Researcher: How does a nanobody grip a surface that mixes exposed backbone, charged groups and hydrophobic patches? Here that surface belongs to a putative xylanase/chitin deacetylase from Bacteroidota.

Target: MRNYLIKSPWWLRAIYPNLTWEIPAMDKVVYLTFDDGPTPEITNWVIEQLAKHQALGTFFLIGKNVADNPSVYQQLKDAGHSIGNHTSNHLNGWKHTTKDYLENVKACQDLLADTKLFRPPYGRIKKSQAKALKQDYNIIMWDILSGDFDTSIDGERCYQNVVKHIQPGSIIVFHDSVKAWPRLQIALPKTLEYLKEKGFRMEAL

Starting nanobody: QVQLVESGGGLVQPGRSLRLSCAASGYTITSRIVAWYRQAPGKQRELVASIMLKGSTNYADSVKGRFTISRDNGKNTVYLQMNSLKPEDTAVYYCNVYNDDYWGQGTQVTVSS

In silico complex, binder last:
Amino acid sequence: MRNYLIKSPWWLRAIYPNLTWEIPAMDKVVYLTFDDGPTPEITNWVIEQLAKHQALGTFFLIGKNVADNPSVYQQLKDAGHSIGNHTSNHLNGWKHTTKDYLENVKACQDLLADTKLFRPPYGRIKKSQAKALKQDYNIIMWDILSGDFDTSIDGERCYQNVVKHIQPGSIIVFHDSVKAWPRLQIALPKTLEYLKEKGFRMEAL
Amino acid sequence: QVQLVESGGGLVQPGRSLRLSCAASGYTITSRIVAWYRQAPGKQRELVASIMLKGSTNYADSVKGRFTISRDNGKNTVYLQMNSLKPEDTAVYYCNVYNDDYWGQGTQVTVSS
Repeated sequence: MRNYLIKSPWWLRAIYPNLTWEIPAMDKVVYLTFDDGPTPEITNWVIEQLAKHQALGTFFLIGKNVADNPSVYQQLKDAGHSIGNHTSNHLNGWKHTTKDYLENVKACQDLLADTKLFRPPYGRIKKSQAKALKQDYNIIMWDILSGDFDTSIDGERCYQNVVKHIQPGSIIVFHDSVKAWPRLQIALPKTLEYLKEKGFRMEAL
Repeated sequence: QVQLVESGGGLVQPGRSLRLSCAASGYTITSRIVAWYRQAPGKQRELVASIMLKGSTNYADSVKGRFTISRDNGKNTVYLQMNSLKPEDTAVYYCNVYNDDYWGQGTQVTVSS
């Protein structure tokens, strides 16, 4: 039994109305997002795939990984992608005080210059944490979760998870991580091809 | 305290142009996802245009090609340039930071001969 939802349901969005689950859009546009990078080689590969399809993405970066891989971080910026904060140590907000959580977000922010985008790891954030962070950030959740982190499914299933639910304005989550790589390497190129064939623009937030 | 103030509306003839402004005090609007909405008498408020942090824009089909949303970071202001105005564009226009609860008074646009 899966312990996550592919498509974010209306009732979850109603509980957290101050978070961004999708972009209200009338145009054929989607927002591809990538969590947990920068990861050497994998993040570079994602940049190359996006470029092949004239796409821009949004990357929610772990501060520790930025500190460890500054050249990959610079390549993301040079390619014109949007950058978001994903905490410095990938904290589960439910397991940390608001003070400790905000300190960890700040540690990541100090490495990322001017980003105004934040995504809580695991999608887990307390209301007090969200209230504090909303002052400085657009808190970005998602419409569609690919499931590329789930080792019990293959890349074809991740691709199907995405394309079955795409709509104008969808925020779509992949992971440019070692764990997700086996599924990402199949699902991302197929998703990009599908979106291009259907006439969607793939833009950064 | 966050305040958004819409301005630039007025009475104009069909085919003319107006530029609406959305100015903020109390925070930086140009660091936010911003949208323009409109509400005609007796109708629900509808999305007109939106702009992302990286500059990606979206438009309602009814205004595409005629309206342009933009921002000026130096003036902490978001604009809606409205060209080739039609009577159907008559409404009160509001700007809003996406996912915020704050709505200003709006600015009236009336397109009539």

Modeller: It has to cover nonpolar groups while giving buried polar ones a partner. Every structure and outcome here is a computed prediction, with no measurement behind it. Numbering runs sequentially along each chain. Edited residues are the binder's, and the residues they contact are the target's. Each step modifies the parent, the best design so far.

Researcher: What comes of Asn58→Ile with Tyr59→Arg, in CDR2?

Modeller: Asn58 touches Ala25 and hydrogen-bonds to target Tyr31, while Tyr59's backbone bonds to Asp27. The modelled interaction gets weaker. Arg59 keeps the backbone bond, and Ile58 meets Ile23, Ala25, Val29 and Tyr31, but that packing may not repay the lost hydrogen bond.

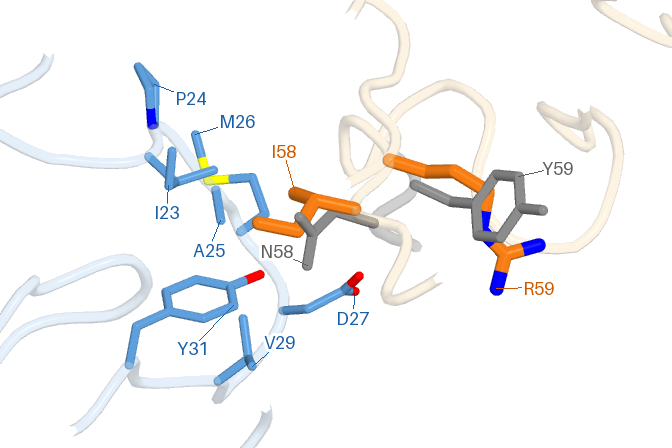
Asn58→Ile and Tyr59→Arg, with old side chains gray, new ones orange, and target residues including Ala25, Asp27 and Tyr31 blue. Here and below, any dashes link polar atoms that lie close in one sampled model; some don't hold up in repeat predictions, and the text doesn't count them.

Researcher: And Ser31→Asp in CDR1, with Asn99→Ser in CDR3?

Modeller: Ser31 rests against Lys116, its backbone bonded to Asn138. Asn99 touches Asn18 and bonds to Thr20 and Leu19's backbone. The calculation favors this pair, which becomes the parent. Asp31 retains serine's contacts, Ser99 only grazes Asn18 and Thr20, and binder Ile33 reaches Ile23. An acid near positive Lys116 plausibly helps, though neither edit is isolated.

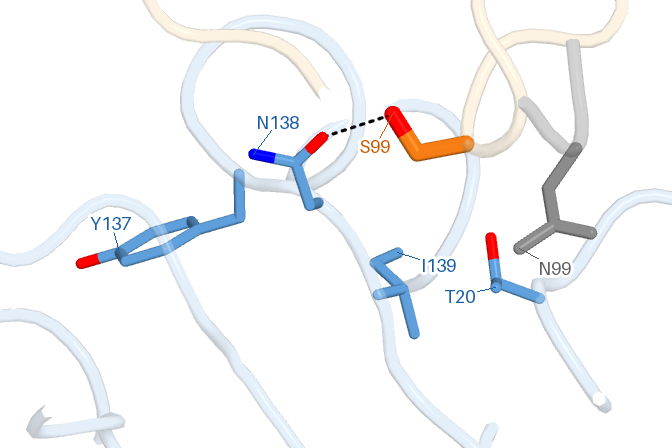
Asn99→Ser near target Thr20 and Asn138, with the old binder overlaid on the new pose.

Researcher: What about Arg32→Lys with Ser50→Phe?

Modeller: Arg32, in CDR1, bonds to the backbone of Lys134, Gln135 and Tyr137. Ser50, in CDR2, skims Ile23 and Pro24. This step badly underperforms in silico. Lys32 holds only Lys134, and Phe50 presses against Ile23, Pro24 and Met26. Packing elsewhere against Ile23, Glu203 and Ala204 is lost, so the ring may shift the binder.

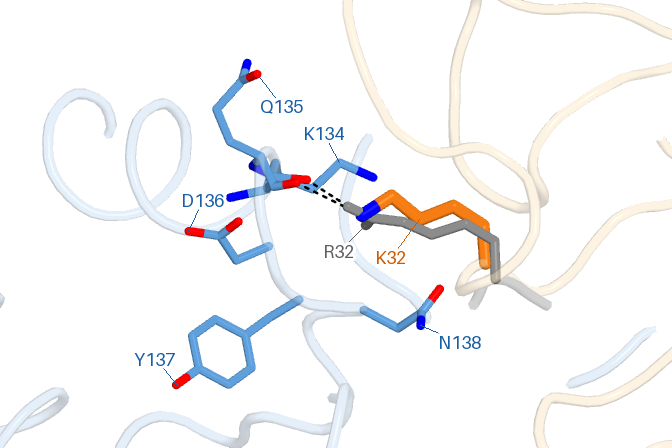
Arg32→Lys beside target Lys134, Gln135 and Tyr137.

Researcher: How does Asn58→Trp fare alone?

Modeller: It replaces the amide touching Ala25 and target Tyr31, and the modelled interaction gets much weaker. No reliable pose emerges. An indole probably cannot reproduce asparagine's compact polar fit.

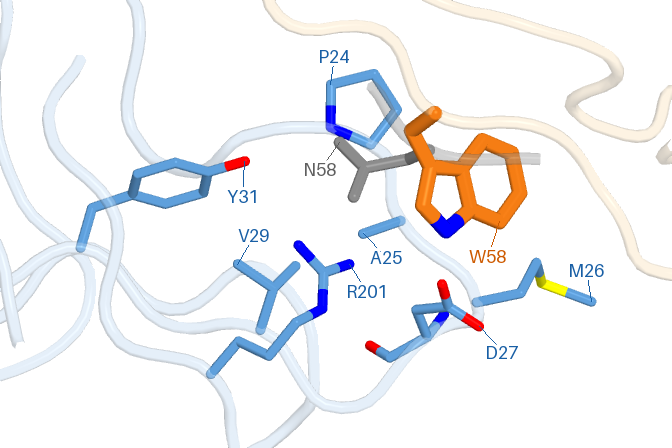
Asn58→Trp among target Ala25, Tyr31 and Arg201.

Researcher: And Asn58→Met with Ser99→Tyr?

Modeller: Asn58 bonds to target Tyr31, and Ser99 brushes Asn18 and Thr20. The pair is strongly disfavored by the calculation. Met58 touches Ala25 and Asp27 without that bond. Tyr99 covers Asn18, Leu19, Thr20 and Glu22, with hydrogen bonds to Glu22 and Lys134. However, binder Ile33 loses Ile23 and Asn138, and binder Met52 loses Leu205, so local gains may come at the wider interface's expense.

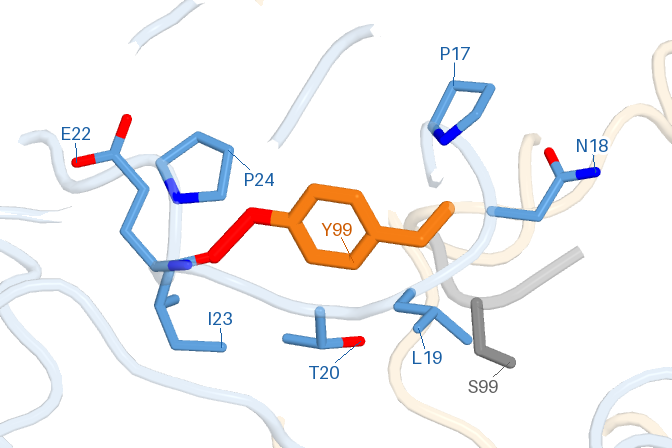
Ser99→Tyr near target Asn18, Thr20 and Glu22, with the old binder overlaid on the new pose.

Researcher: What does Leu53→Arg do, in CDR2?

Modeller: Leu53 lies against Leu117. The calculation strongly disfavors the edit and leaves the binder's placement uncertain. A positive charge likely suits neither that hydrophobic contact nor the target's nearby Lys116.

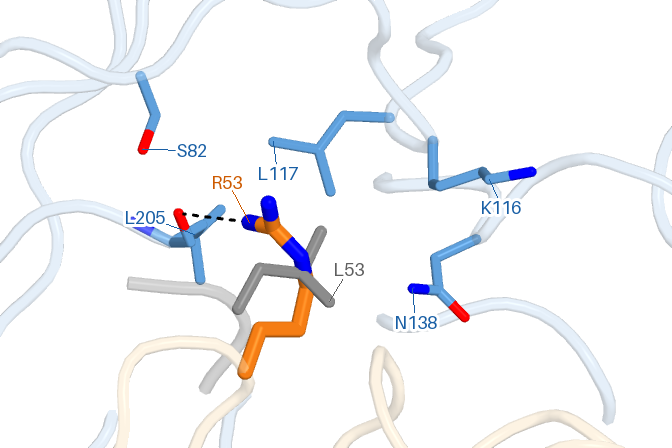
Leu53→Arg beside target Lys116 and Leu117.

Researcher: What happens with Asn58→Tyr and Ser99→Met?

Modeller: Asn58 contacts Ala25 and target Tyr31, while Ser99 skims Asn18 and Thr20. In silico, the pair falls far below the parent. There is no dependable pose to explain why, though another large ring at position 58 is a reasonable suspect.

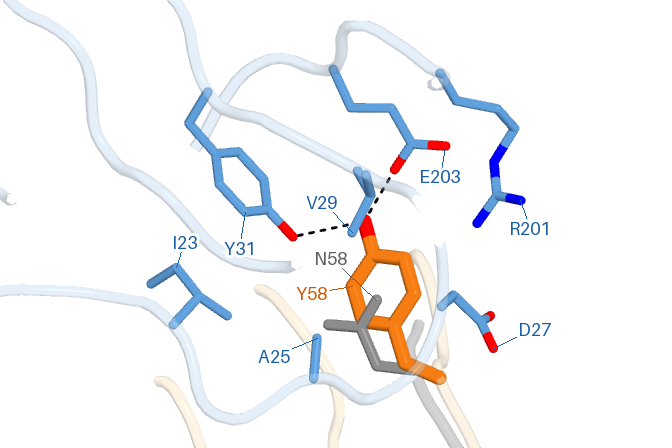
Asn58→Tyr among target Ala25, Tyr31 and Arg201.

Researcher: And Met52→Phe with Asn58→Thr, both in CDR2?

Modeller: Met52 nestles against target Ile23, Tyr31 and Leu205, and Asn58 bonds to that same tyrosine. The modelled interaction gets far weaker, and the new contacts cannot be trusted. A rigid ring may not fit where flexible methionine does, or threonine may miss the hydrogen bond.

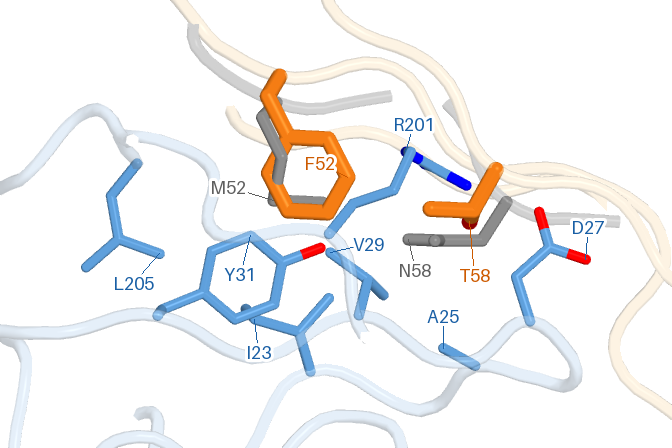
Met52→Phe and Asn58→Thr around target Ile23, Tyr31 and Leu205.

Researcher: How about Tyr59→Trp with Ser99→Gly?

Modeller: In this parent, Tyr59 only grazes Met26 and Asp27, as Ser99 does Asn18 and Thr20. The predicted interaction is essentially unchanged, and the parent stays. Trp59 remains peripheral, Gly99's backbone bonds to Lys134, and binder Lys64 loses its salt bridge to Asp27. Neither replaced side chain seems to contribute much here.

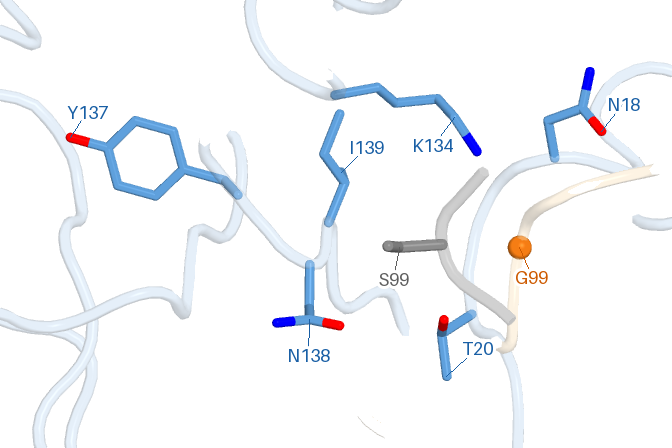
Ser99→Gly near target Asn18, Thr20 and Lys134.

Researcher: What comes of Arg32→Lys with Tyr98→Ile?

Modeller: Arg32 holds the backbone of Lys134, Gln135 and Tyr137. Tyr98, in CDR3, lies over Thr20, Ile23 and Pro24. This design outperforms the parent in silico and replaces it. Lys32 bonds to the backbone of Lys134 and Tyr137, and Ile98 covers Thr20 and Pro24. Binder Lys54 reaches Gly80, while binder Ser56 loses its bond to Glu203. A compact hydrophobe may suit position 98, but the contacts offer no clear explanation. Lysine's acceptance here casts suspicion on Phe50 in the earlier pairing.

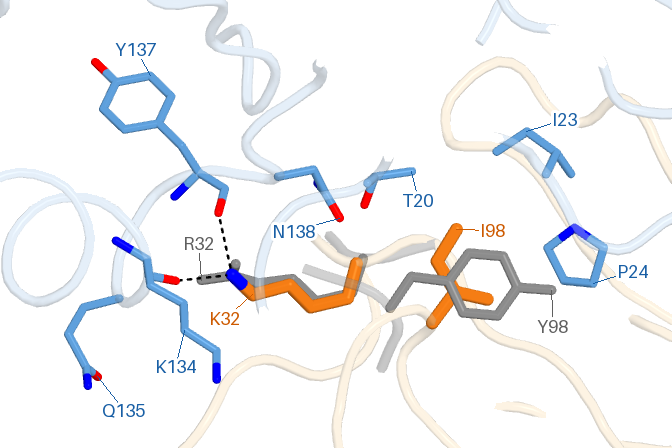
Arg32→Lys and Tyr98→Ile with target Thr20, Pro24, Lys134 and Tyr137.

Researcher: And Asp31→Ser with Ile98→Tyr?

Modeller: Asp31 now forms a salt bridge with Lys116, and Ile98 touches Thr20 and Pro24. The calculation heavily disfavors this double reversion. Ser31 keeps the packing and backbone bond but loses the bridge. Tyr98 adds Glu22 and Ile23, and hydrogen bonds appear there and elsewhere, apparently without compensating. So Asp31, Ile98 or both seem to matter.

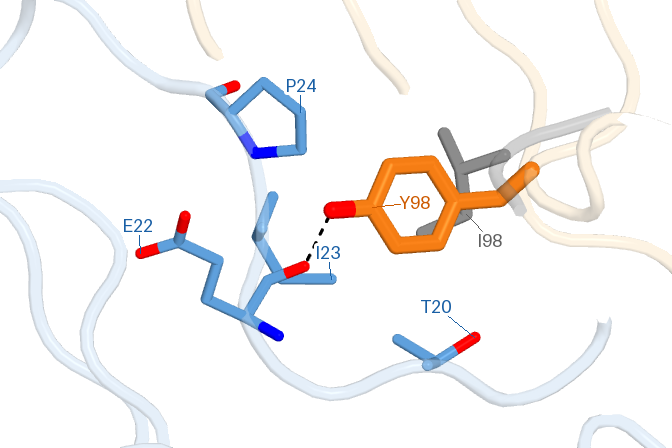
Ile98→Tyr over target Thr20, Glu22, Ile23 and Pro24.

Researcher: How does Lys32→Phe fare?

Modeller: Lys32 bonds to the backbone of Lys134 and Tyr137. The modelled interaction gets stronger, and this becomes the parent. Phe32 gives up those bonds to lie against Asp136 and Tyr137, while binder Ile33 loses Ile23. The gain belongs to this single edit, perhaps because a ring covers the surface without the cost of stripping water from a charge.

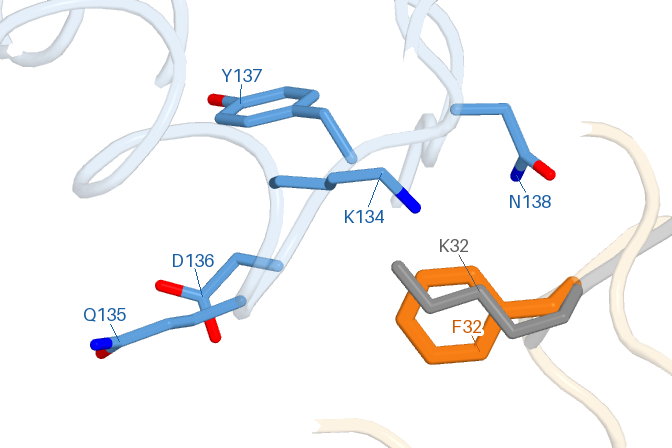
Lys32→Phe beside target Lys134, Asp136 and Tyr137.

Researcher: What about Ile33→Val with Tyr59→Arg?

Modeller: Ile33, in CDR1, touches Asn138 and bonds to it through the backbone. Tyr59's backbone bonds to Asp27. The pair underperforms by a wide margin in silico, with no trustworthy pose. Valine may be too short, but Arg59 also appears in an earlier disfavored pair, so the cause stays open.

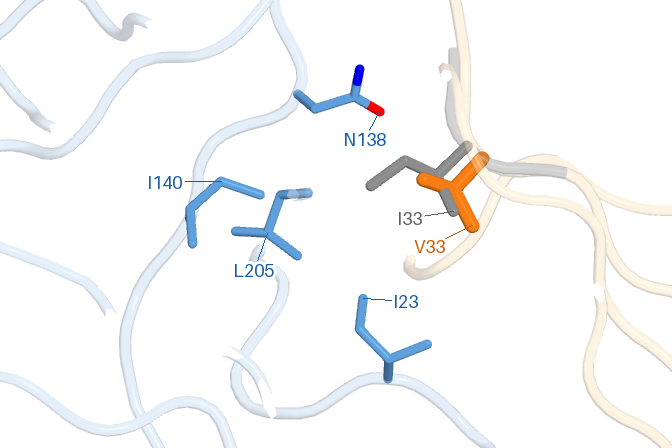
Ile33→Val among target Ile23, Asn138, Ile140 and Leu205.

Researcher: And Asp31→Glu with Asn58→Lys?

Modeller: Asp31 pairs with Lys116, while Asn58 touches Ala25 and now bonds to target Tyr31 and Arg201. The modelled interaction gets much weaker, and the geometry is unresolved. Lysine could be repelled by Arg201, and glutamate's extra length could misplace its charge.

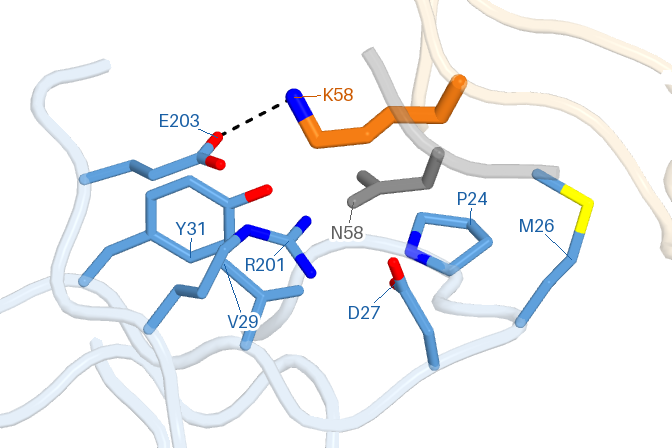
Asn58→Lys near target Asp27, Tyr31 and Arg201.

Researcher: What happens with Lys54→Tyr and Tyr59→Ile, in CDR2?

Modeller: Lys54 touches Gly80 and Ala204 and pairs backbone to backbone with Leu205. Tyr59's backbone bonds to Asp27. The calculation disfavors this step. Tyr54 trades Gly80 for target Leu56 and keeps the rest, but Ile59 merely brushes Asp27, and binder Thr57 loses its backbone bond to Arg201. That stretch of CDR2 may loosen.

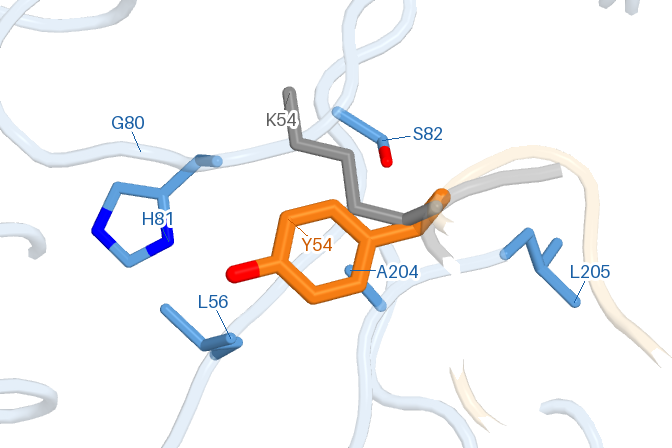
Lys54→Tyr among target Leu56, Gly80, Ala204 and Leu205.

Researcher: Which design is best overall?

Modeller: The one carrying Ser31→Asp, Arg32→Phe, Tyr98→Ile and Asn99→Ser. It far outperforms the start in silico, with a confidently predicted interface.

Final nanobody: QVQLVESGGGLVQPGRSLRLSCAASGYTITDFIVAWYRQAPGKQRELVASIMLKGSTNYADSVKGRFTISRDNGKNTVYLQMNSLKPEDTAVYYCNVISDDYWGQGTQVTVSS

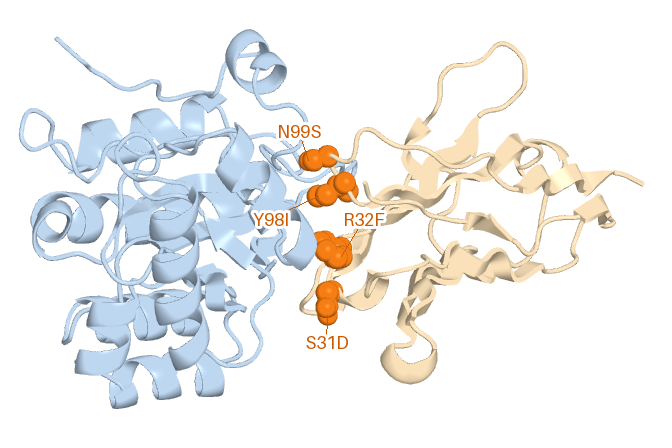
The final complex, with the target pale blue, the binder pale orange, and side chains that differ from the start as orange spheres.

Researcher: So what does this target want from a binder?

Modeller: In CDR1, the predictions favor aspartate at 31 facing Lys116, an aromatic ring at 32 against Asp136 and Tyr137, and backbone bonds from 31 and 33 to Asn138. In CDR2, they favor keeping hydrophobic Met52 and Leu53, the small amide of Asn58, and backbone bonds to Leu205, Arg201 and Asp27. In CDR3, the favored design has compact Ile98 over Thr20 and Pro24, and small Ser99, which ends up bonded to Leu19 and Thr20, though neither edit is isolated.

The predictions argue against arginine at 53 and against replacing Asn58: every design that does so underperforms, although only tryptophan is tried alone. Bulk at 50 or 99 also looks risky, judging from paired edits. Extra local contacts are not worth pursuing when they disturb the modelled fit elsewhere.